The target is large ribosomal subunit protein uL29 from Clostridia.

Target sequence: MKAKDYNAKLAKMTLDELKKEENELKAQLFKLRFQQATTAMENPTQLKFVKRDIARVKTAIKKLEIAQQAENA

Starting nanobody, numbered sequentially along the chain: EVQLVESGGGLVQPGGSLRLSCAASGFPFFMKFMGWFRQAPGQEREFVALIVRIGDSTDYSDSAKGRFTISRDNAKNTVYLQMNSLKPEDTGVYFCAADGTSVSRFRPEDADYWGQGTQVTVSS

The two are predicted to dock like this:
């Protein structure tokens, strides 16, 4: 999926939805690393995509947290 | 051409079980989150279950937890929904969806691809 399309989908999510997305991506990353360590199979493309998507979700979360700080301040 | 073809629906008594299948073609199946959604007459399409691209991490709606199990077989490009302890409230058309993210569990209209659906009827 292109970064523009993924970020557009993330921009529609609430904070709770983004946290669920992040947690699922982190679980996927952990599972992928475990498979590589135990089965000697490598999937470097998928590992790179999952890491990149985690970073994008964290950016989207930070944007919402900054916006909420401005509301509360 | 992208296709998602659901099968396994039917008429079942309360407490019964059904196993839905969704055969995928025309896209890199292993790169998609796969999900099941359902729609009762007069209702919006609602999330039922989701499975990640790799591994066995899953997410379920509150109504599906403990009764339904999503699984996938990337060698066969197929996703499954095992439905146990079915209730009349589970009646509806069940749709398979493919999504490059997991966003469709929150916004079904944002899924990348949809199947045409399979009818599940649980008669009281």
């Amino acid at each position: 999926m292109k970064a523009k399309d993924y970020n557009a989908k993330l921009a529609k999510m609430t904070l709770d939805e983004l946290k669920k997305e992040e947690n699922e991506l982190k679980a996927q990353l952990f599972k992928l690393r475990f498979q590589q360590a135990t089965t000697a199979m490598e999937n470097p493309t998928q590992l790179k995509f999952v890491k990149r998507d985690i970073a994008r979700v964290k950016t989207a979360i930070k944007k919402l947290e900054i916006a909420q700080q401005a509301e509360n301040a | 051409e992208v296709q998602l073809v659901e099968s396994g629906g039917g008429l079942v008594q309360p407490g019964g079980s059904l196993r839905l299948s969704c055969a995928a073609s025309g896209f890199p199946f292993f790169m998609k989150f796969m999900g099941w959604f359902r729609q009762a007459p007069g209702q919006e399409r609602e999330f039922v279950a989701l499975i990640v691209r790799i591994g066995d991490s899953t997410d379920y709606s509150d109504s599906a937890k403990g009764r339904f199990t999503i699984s996938r077989d990337n060698a066969k490009n197929t996703v499954y929904l095992q439905m146990n302890s079915l209730k009349p409230e589970d009646t509806g058309v069940y749709f398979c969806a493919a999504d490059g993210t997991s966003v469709s569990r929150f916004r079904p209209e944002d899924a990348d691809y949809w199947g045409q659906g399979t009818q599940v009827t649980v008669s009281s």

All structures and binding outcomes here are computed predictions, and none has been measured.

## Trial 1: D99K, T101S, P108E

Three swaps alter the binder's CDR3, reversing a charge, trimming a threonine and replacing a proline with an acid. The starting design is the template, the best design so far, and its contacts are unknown because it cannot be placed reliably on the target. In the prediction, the swaps seem to hurt binding. The variant's placement is equally uncertain, so contacts offer no explanation.

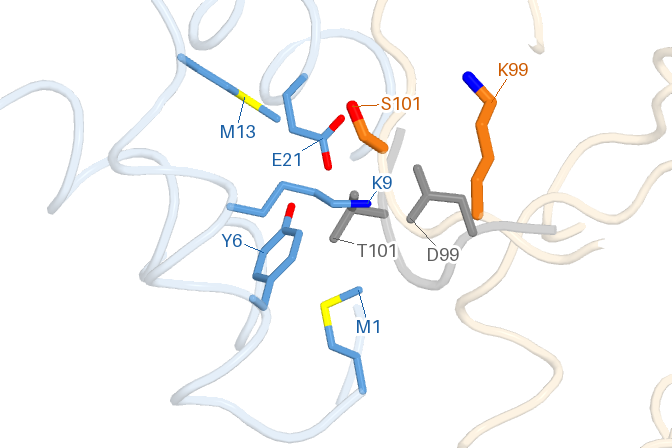
Binder swaps T101S and D99K, with old side chains gray, new ones orange, and target residues M1, Y6, K9, M13 and E21 blue. In every panel, a dashed line is a polar contact in that particular model; only those that persist from model to model count as bonds in the text.

## Trial 2: L50E, S102G

L50E puts a charge in place of a hydrophobic CDR2 residue, and S102G removes a side chain from CDR3. Neither old residue has known contacts. The substitutions reduce predicted affinity for the target. No dependable binding geometry emerges to show why, and the template stays.

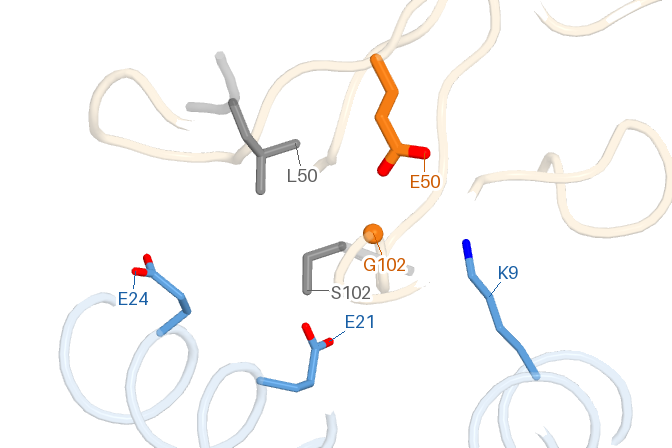
S102G and L50E, with target residues K9, E21 and E24.

## Trial 3: D99T

D99T alone replaces a CDR3 acid, whose partners are unknown, with a small neutral residue. This variant's modelled binding is weaker than the template's. The threonine is unhelpful in this background, though neither complex is clear enough to suggest a cause.

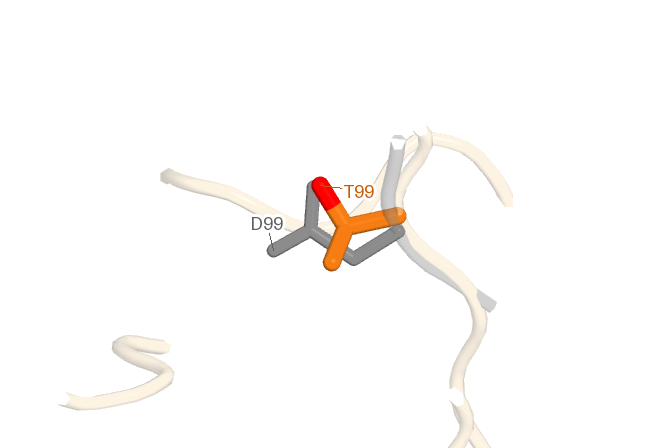
D99T, with the old binder laid onto the new pose.

## Trial 4: F33S, R105K

F33S removes an aromatic ring from CDR1, while R105K exchanges one positive side chain for another in CDR3. What the old residues touch is unknown. The variant is a keeper, predicted to bind better, and becomes the template.

The binder now has a credible placement, yet neither S33 nor K105 touches the target consistently. The benefit may be indirect, perhaps through loop shape, and cannot be assigned to either swap.

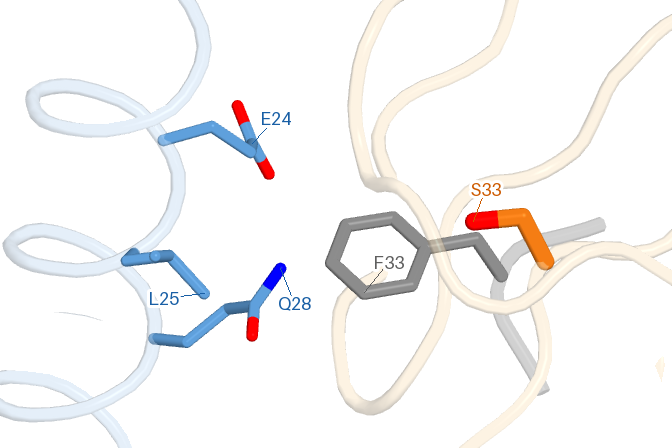
F33S, with target residues E24, L25 and Q28.

## Trial 5: T101V, S102Y

T101V removes the hydroxyl from a residue resting against target Y6, K9 and M13. S102Y enlarges its CDR3 neighbour, which touches target E24 and hydrogen-bonds to Q28 and, through its backbone, to E21. After these swaps, the binder is expected to lose affinity relative to the template. Its position becomes uncertain, leaving the responsible swap and the cause unresolved.

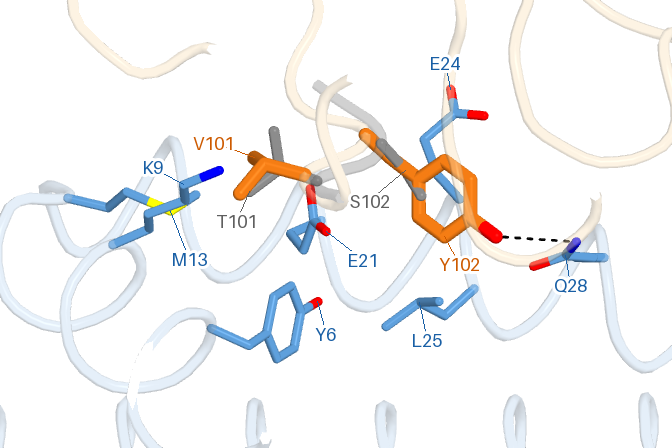
T101V and S102Y, with target residues including Y6, K9, M13, E21, E24 and Q28.

## Trial 6: M31F, D99Y

M31F and D99Y each introduce a ring. In the template, CDR1's M31 lies against target F49, and CDR3's D99 forms a salt bridge with target K9. The pair seems to hurt predicted binding badly. No reliable complex results, but crowding near F49 and loss of the charge pair are both plausible causes.

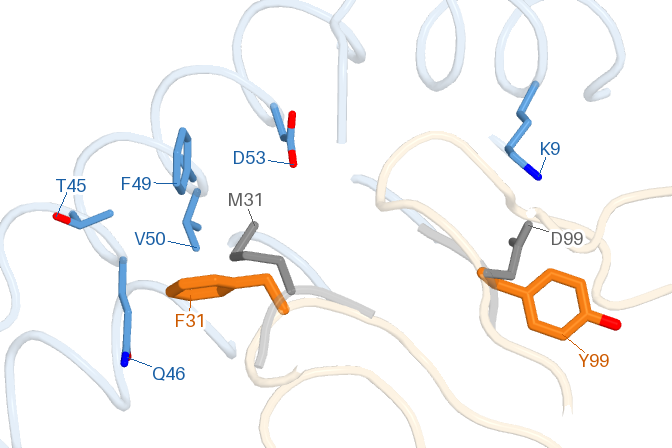
M31F and D99Y laid onto the earlier design's pose, with target residues including K9, F49, V50 and D53.

## Trial 7: K32Y, S102F, K105R

K32Y changes a CDR1 lysine that only grazes target M1. S102F replaces the serine beside target E21, E24 and Q28, and K105R restores arginine at a position with no lasting contact. Together the substitutions lower computed affinity. The variant has no trustworthy placement, so the loss cannot be traced to any one of them.

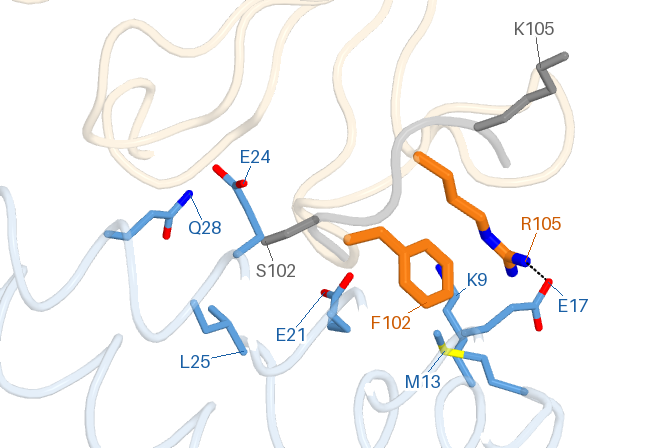
S102F and K105R, with target residues including E17, E21, E24 and Q28.

## Trial 8: R53K, G55E

R53K and G55E both lie in CDR2. Binder R53 hydrogen-bonds to target Q28 and forms a salt bridge with target D53, while binder G55 just brushes target K31. Predicted binding for this variant is weaker than for the template. Its contacts are unresolved, but lysine keeps the charge without arginine's broad hydrogen-bonding group, and losing glycine may strain the loop.

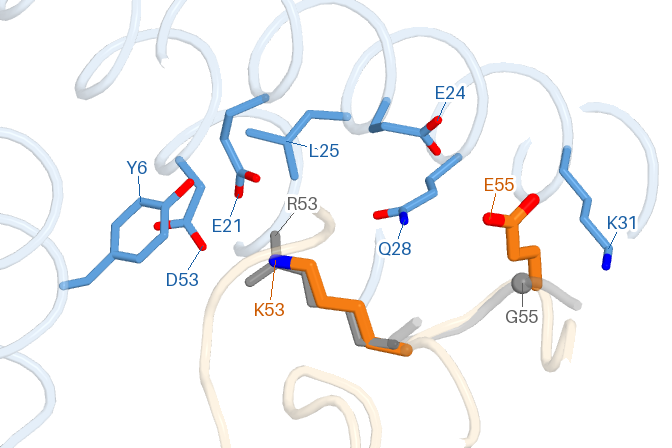
R53K and G55E, with target residues including Q28, K31 and D53.

## Trial 9: D99T, S102F

D99T removes the acid paired with target K9, and S102F puts a ring where serine meets target E21, E24 and Q28. The variant is dropped, as it is predicted to bind worse. It cannot be positioned with confidence. Giving up polar contacts at both positions may be costly in this template.

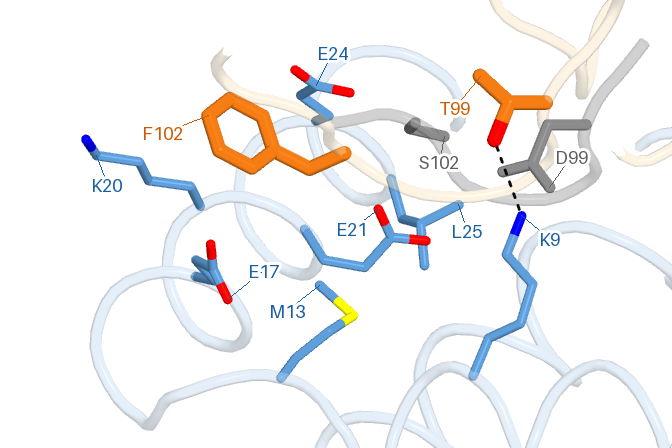
S102F and D99T, with target residues including K9, E17, K20, E21 and E24.

## Trial 10: K32Y, V52N

K32Y returns, now with V52N in CDR2. Both old residues make only glancing contact, binder K32 with target M1 and binder V52 with target E24. After the swaps, the binder shows a predicted gain in affinity, and both enter the template.

Y32 lies against target M1 and hydrogen-bonds to its backbone, while N52 hydrogen-bonds to target E24. Binder P28 and F30 gain packing against target F49, and the F30 backbone bonds to target Q28. Binder R53 trades target D53 for salt bridges with E21 and E24. Binder I54 leaves target L32, and binder V103 loses a backbone bond to target E21. Turning marginal contacts into hydrogen bonds probably helps, though the wider rearrangement may matter too.

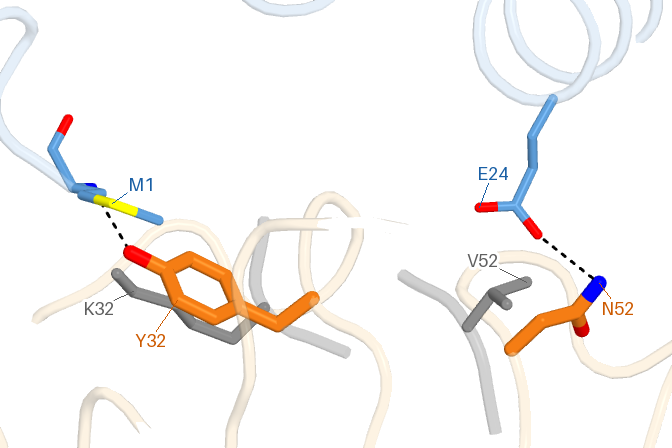
V52N and K32Y, with target residues M1 and E24.

## Trial 11: M31F, S102F

M31F replaces a methionine now nestled against target F49, V50 and D53. S102F replaces a serine hydrogen-bonded to target E21 and E24. In the model, these swaps appear to damage binding severely, and no clear placement survives. M31F has now featured in two large losses, which hints that a rigid ring fits poorly there, although it is not tested alone.

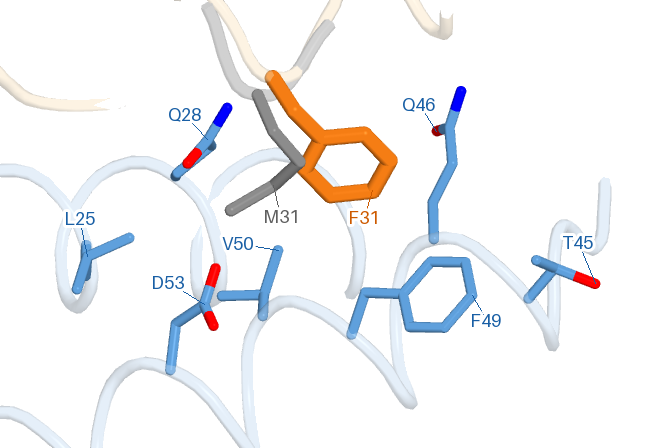
M31F, with target residues including Q46, F49, V50 and D53.

## Trial 12: F30W, Y32F, R53F

F30W enlarges the ring lying on target Q46 and F49, and Y32F removes the hydroxyl from the residue bonded to target M1. R53F replaces the arginine that pairs with target E21 and E24 and leans on L25. The substitutions sharply reduce predicted affinity. The new contacts are uncertain, but phenylalanine cannot form salt bridges or side-chain hydrogen bonds, and tryptophan may be too bulky.

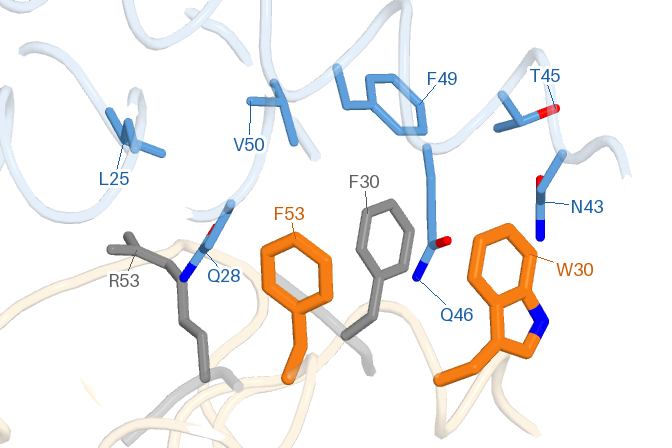
R53F and F30W, with target residues including L25, Q28, Q46 and F49.

## Trial 13: N52F, R53A

N52F and R53A make adjacent CDR2 residues nonpolar. In the template, N52 hydrogen-bonds to target E24, and R53 pairs with target E21 and E24. Computed binding is far weaker than the template's. There is no dependable structure to inspect, but these target acids probably need the polar partners that the swaps remove.

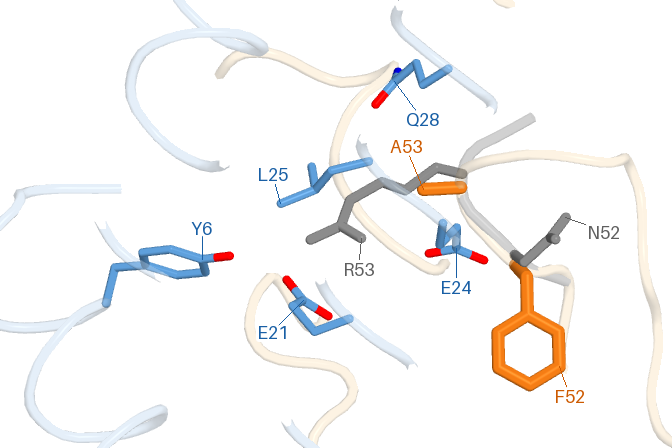
R53A and N52F laid onto the earlier design's pose, with target residues including E21, E24, L25 and Q28.

## Trial 14: R53S, D112W

R53S removes the arginine facing target E21 and E24. D112W replaces a CDR3 acid that touches target M1 and forms a salt bridge with target K9. This variant is set aside, with much worse predicted binding. Its geometry is unresolved, though losing complementary charges at separate parts of the interface is a likely cause.

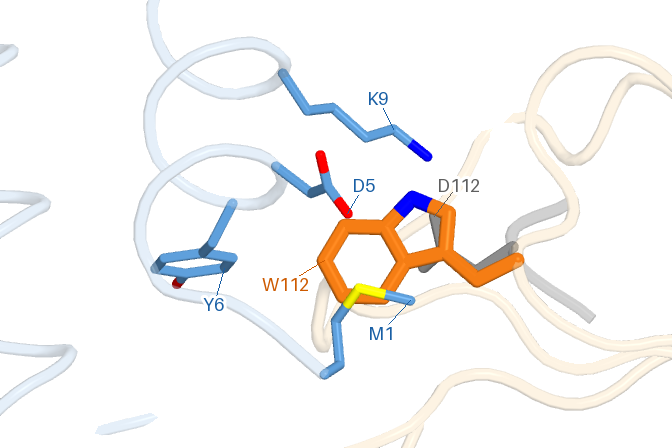
D112W, with target residues M1, D5, Y6 and K9.

## Trial 15: T101V

T101V now comes alone, exchanging a hydroxyl for a methyl group where CDR3 meets target Y6, K9 and M13. After this swap, the binder is expected to gain affinity, and the variant becomes the template.

V101 keeps the same partners. Binder I54 gains packing against target E24, and binder V103 against target K20 and E21, while binder S102 loses its packing against E21 and E24. Valine plausibly suits a patch formed by a ring, a methionine and lysine's hydrocarbon stem, but the benefit may depend on those neighbouring adjustments.

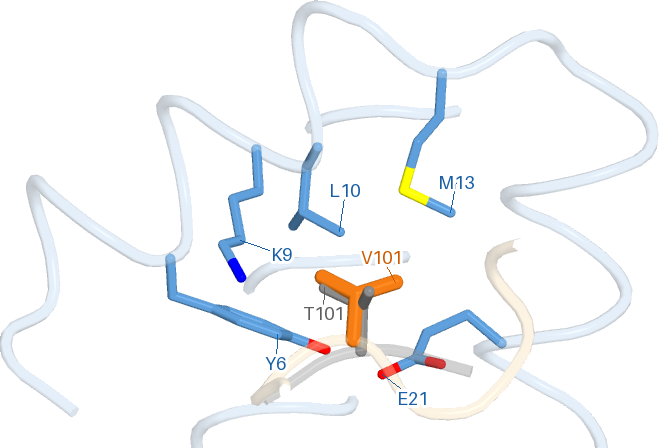
T101V, with target residues Y6, K9, L10, M13 and E21.

## Trial 16: S33F, D99T, S102Y

S33F restores the ring where serine has no stable contact. D99T removes a salt bridge to target K9, and S102Y replaces a serine hydrogen-bonded to target E24. The combination seems to help predicted binding, and all three swaps are carried forward.

F33 rests on target E24. Y102 spreads across target E17, K20 and E21, keeping the backbone bond to E21, while T99 only skims target K9. Binder I54 gains contact with target K31. Binder Y32 loses its hydrogen bond to target M1, and binder F30 and R53 lose packing against target Q28 and E24, respectively.

Rings lying along the stems of charged side chains may outweigh the lost polar contacts. D99T and S102Y both appear in earlier losing variants, and F33 is removed in a winning one, so their value probably depends on the surrounding residues.

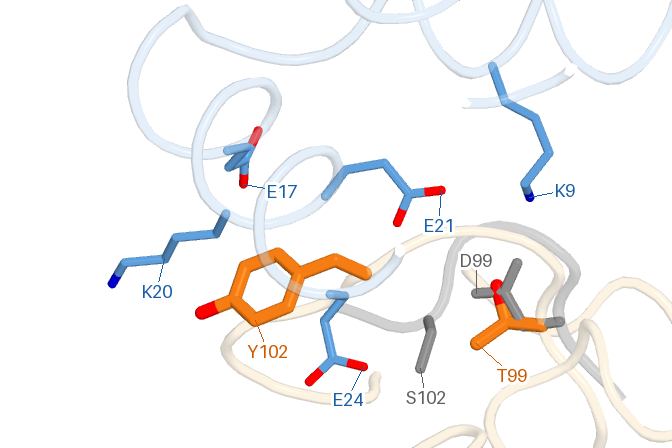
S102Y and D99T, with target residues K9, E17, K20, E21 and E24.

## Trial 17: P28E, M31K

P28E and M31K add charges to CDR1, where P28 touches target F49 and M31 touches target F49, V50 and D53. The substitutions are roughly neutral for predicted affinity, so the template stays. Binder E28 hydrogen-bonds to the backbone of target M1, and binder K31 retains only the F49 contact. The new bond may offset the reduced packing, with lysine's flexible stem partly standing in for methionine.

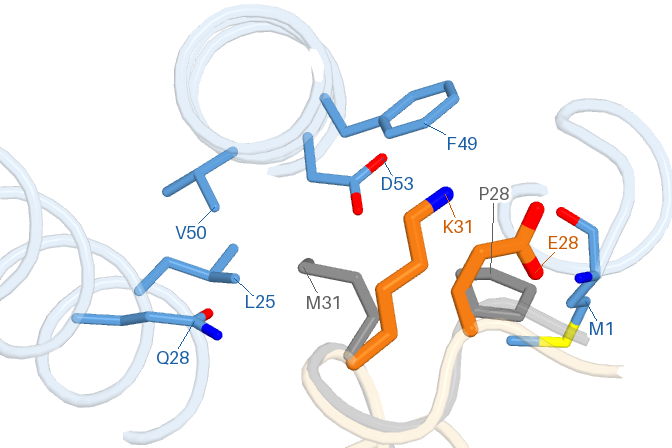
M31K and P28E, with target residues including M1, F49, V50 and D53.

## Trial 18: V101T, Y102F

V101T returns a hydroxyl beside target Y6, K9 and M13, and Y102F removes one from the ring on target E17, K20 and E21. Modelled binding is about on par with that of the template, which is retained. Both positions keep their contacts, and binder S104 gains a hydrogen bond to target E17. The ring at 102 probably matters more than its hydroxyl, although opposing effects of the swaps could cancel.

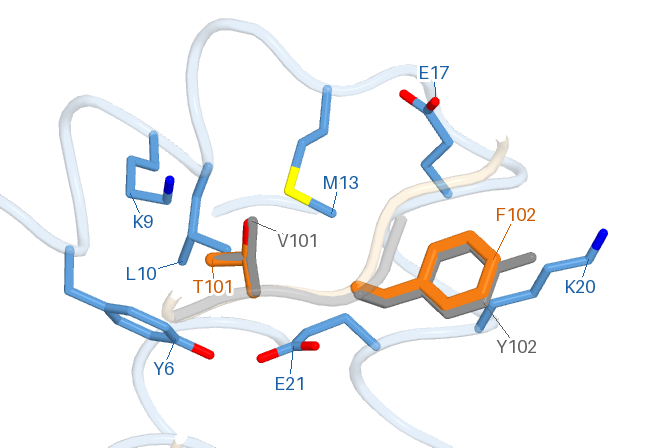
Y102F and V101T, with target residues including Y6, K9, M13, E17, K20 and E21.

## Trial 19: F33Y

F33Y adds a hydroxyl to the CDR1 ring resting on target E24. The variant is predicted to bind worse and is not kept. Y33 preserves the packing and adds a hydrogen bond to E24, but binder D56 now sits close to that same acid. Repulsion between the negative charges may outweigh the new bond.

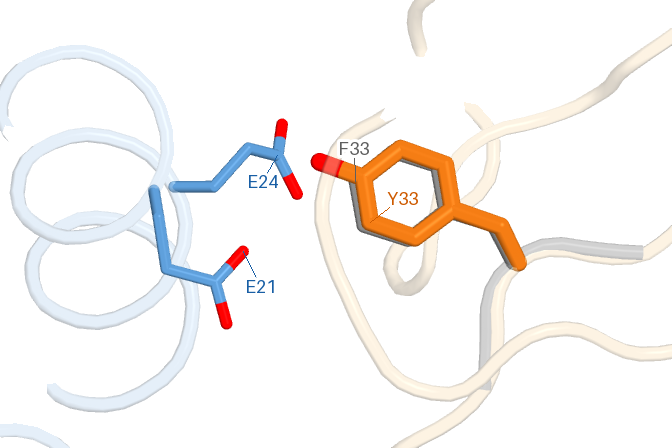
F33Y, with target residues E21 and E24.

## The resulting design

The best design overall comes from trial 16 and is predicted to bind far better than the start. It carries K32Y, V52N, D99T, T101V, S102Y and R105K, and its modelled interface is well defined.

Final sequence: EVQLVESGGGLVQPGGSLRLSCAASGFPFFMYFMGWFRQAPGQEREFVALINRIGDSTDYSDSAKGRFTISRDNAKNTVYLQMNSLKPEDTGVYFCAATGVYVSKFRPEDADYWGQGTQVTVSS

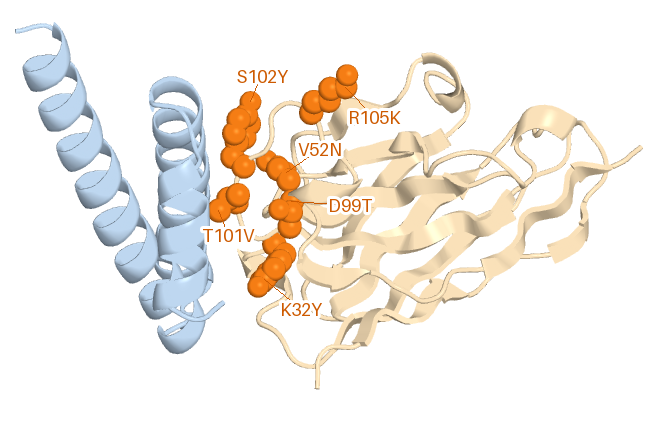
The whole final complex, with the target pale blue, the binder pale orange, and side chains that differ from the start as orange spheres.

## What this target wants

The predictions favor polar partners for the target's acidic helical face: binder N52 hydrogen-bonding to E24 and binder R53 pairing with E21. Nonpolar packing surrounds them, with F33 on target E24, I54 on target Q28 and K31, and an aromatic residue at 102 along target E17, K20 and E21.

In CDR1, P28, F30 and a flexible side chain at 31 cover target F49, while Y32 rests on target M1. In CDR3, a small branched residue at 101 fits target Y6, K9 and M13, and D112 supplies an acid for K9.

The predictions argue against replacing R53 or placing phenylalanine at 31, although both lessons come from combined swaps. They also disfavor tyrosine at 33, where an added hydrogen bond comes with like charges drawn together. Threonine at 99 and a ring at 102 are favored only alongside the other residues of this interface.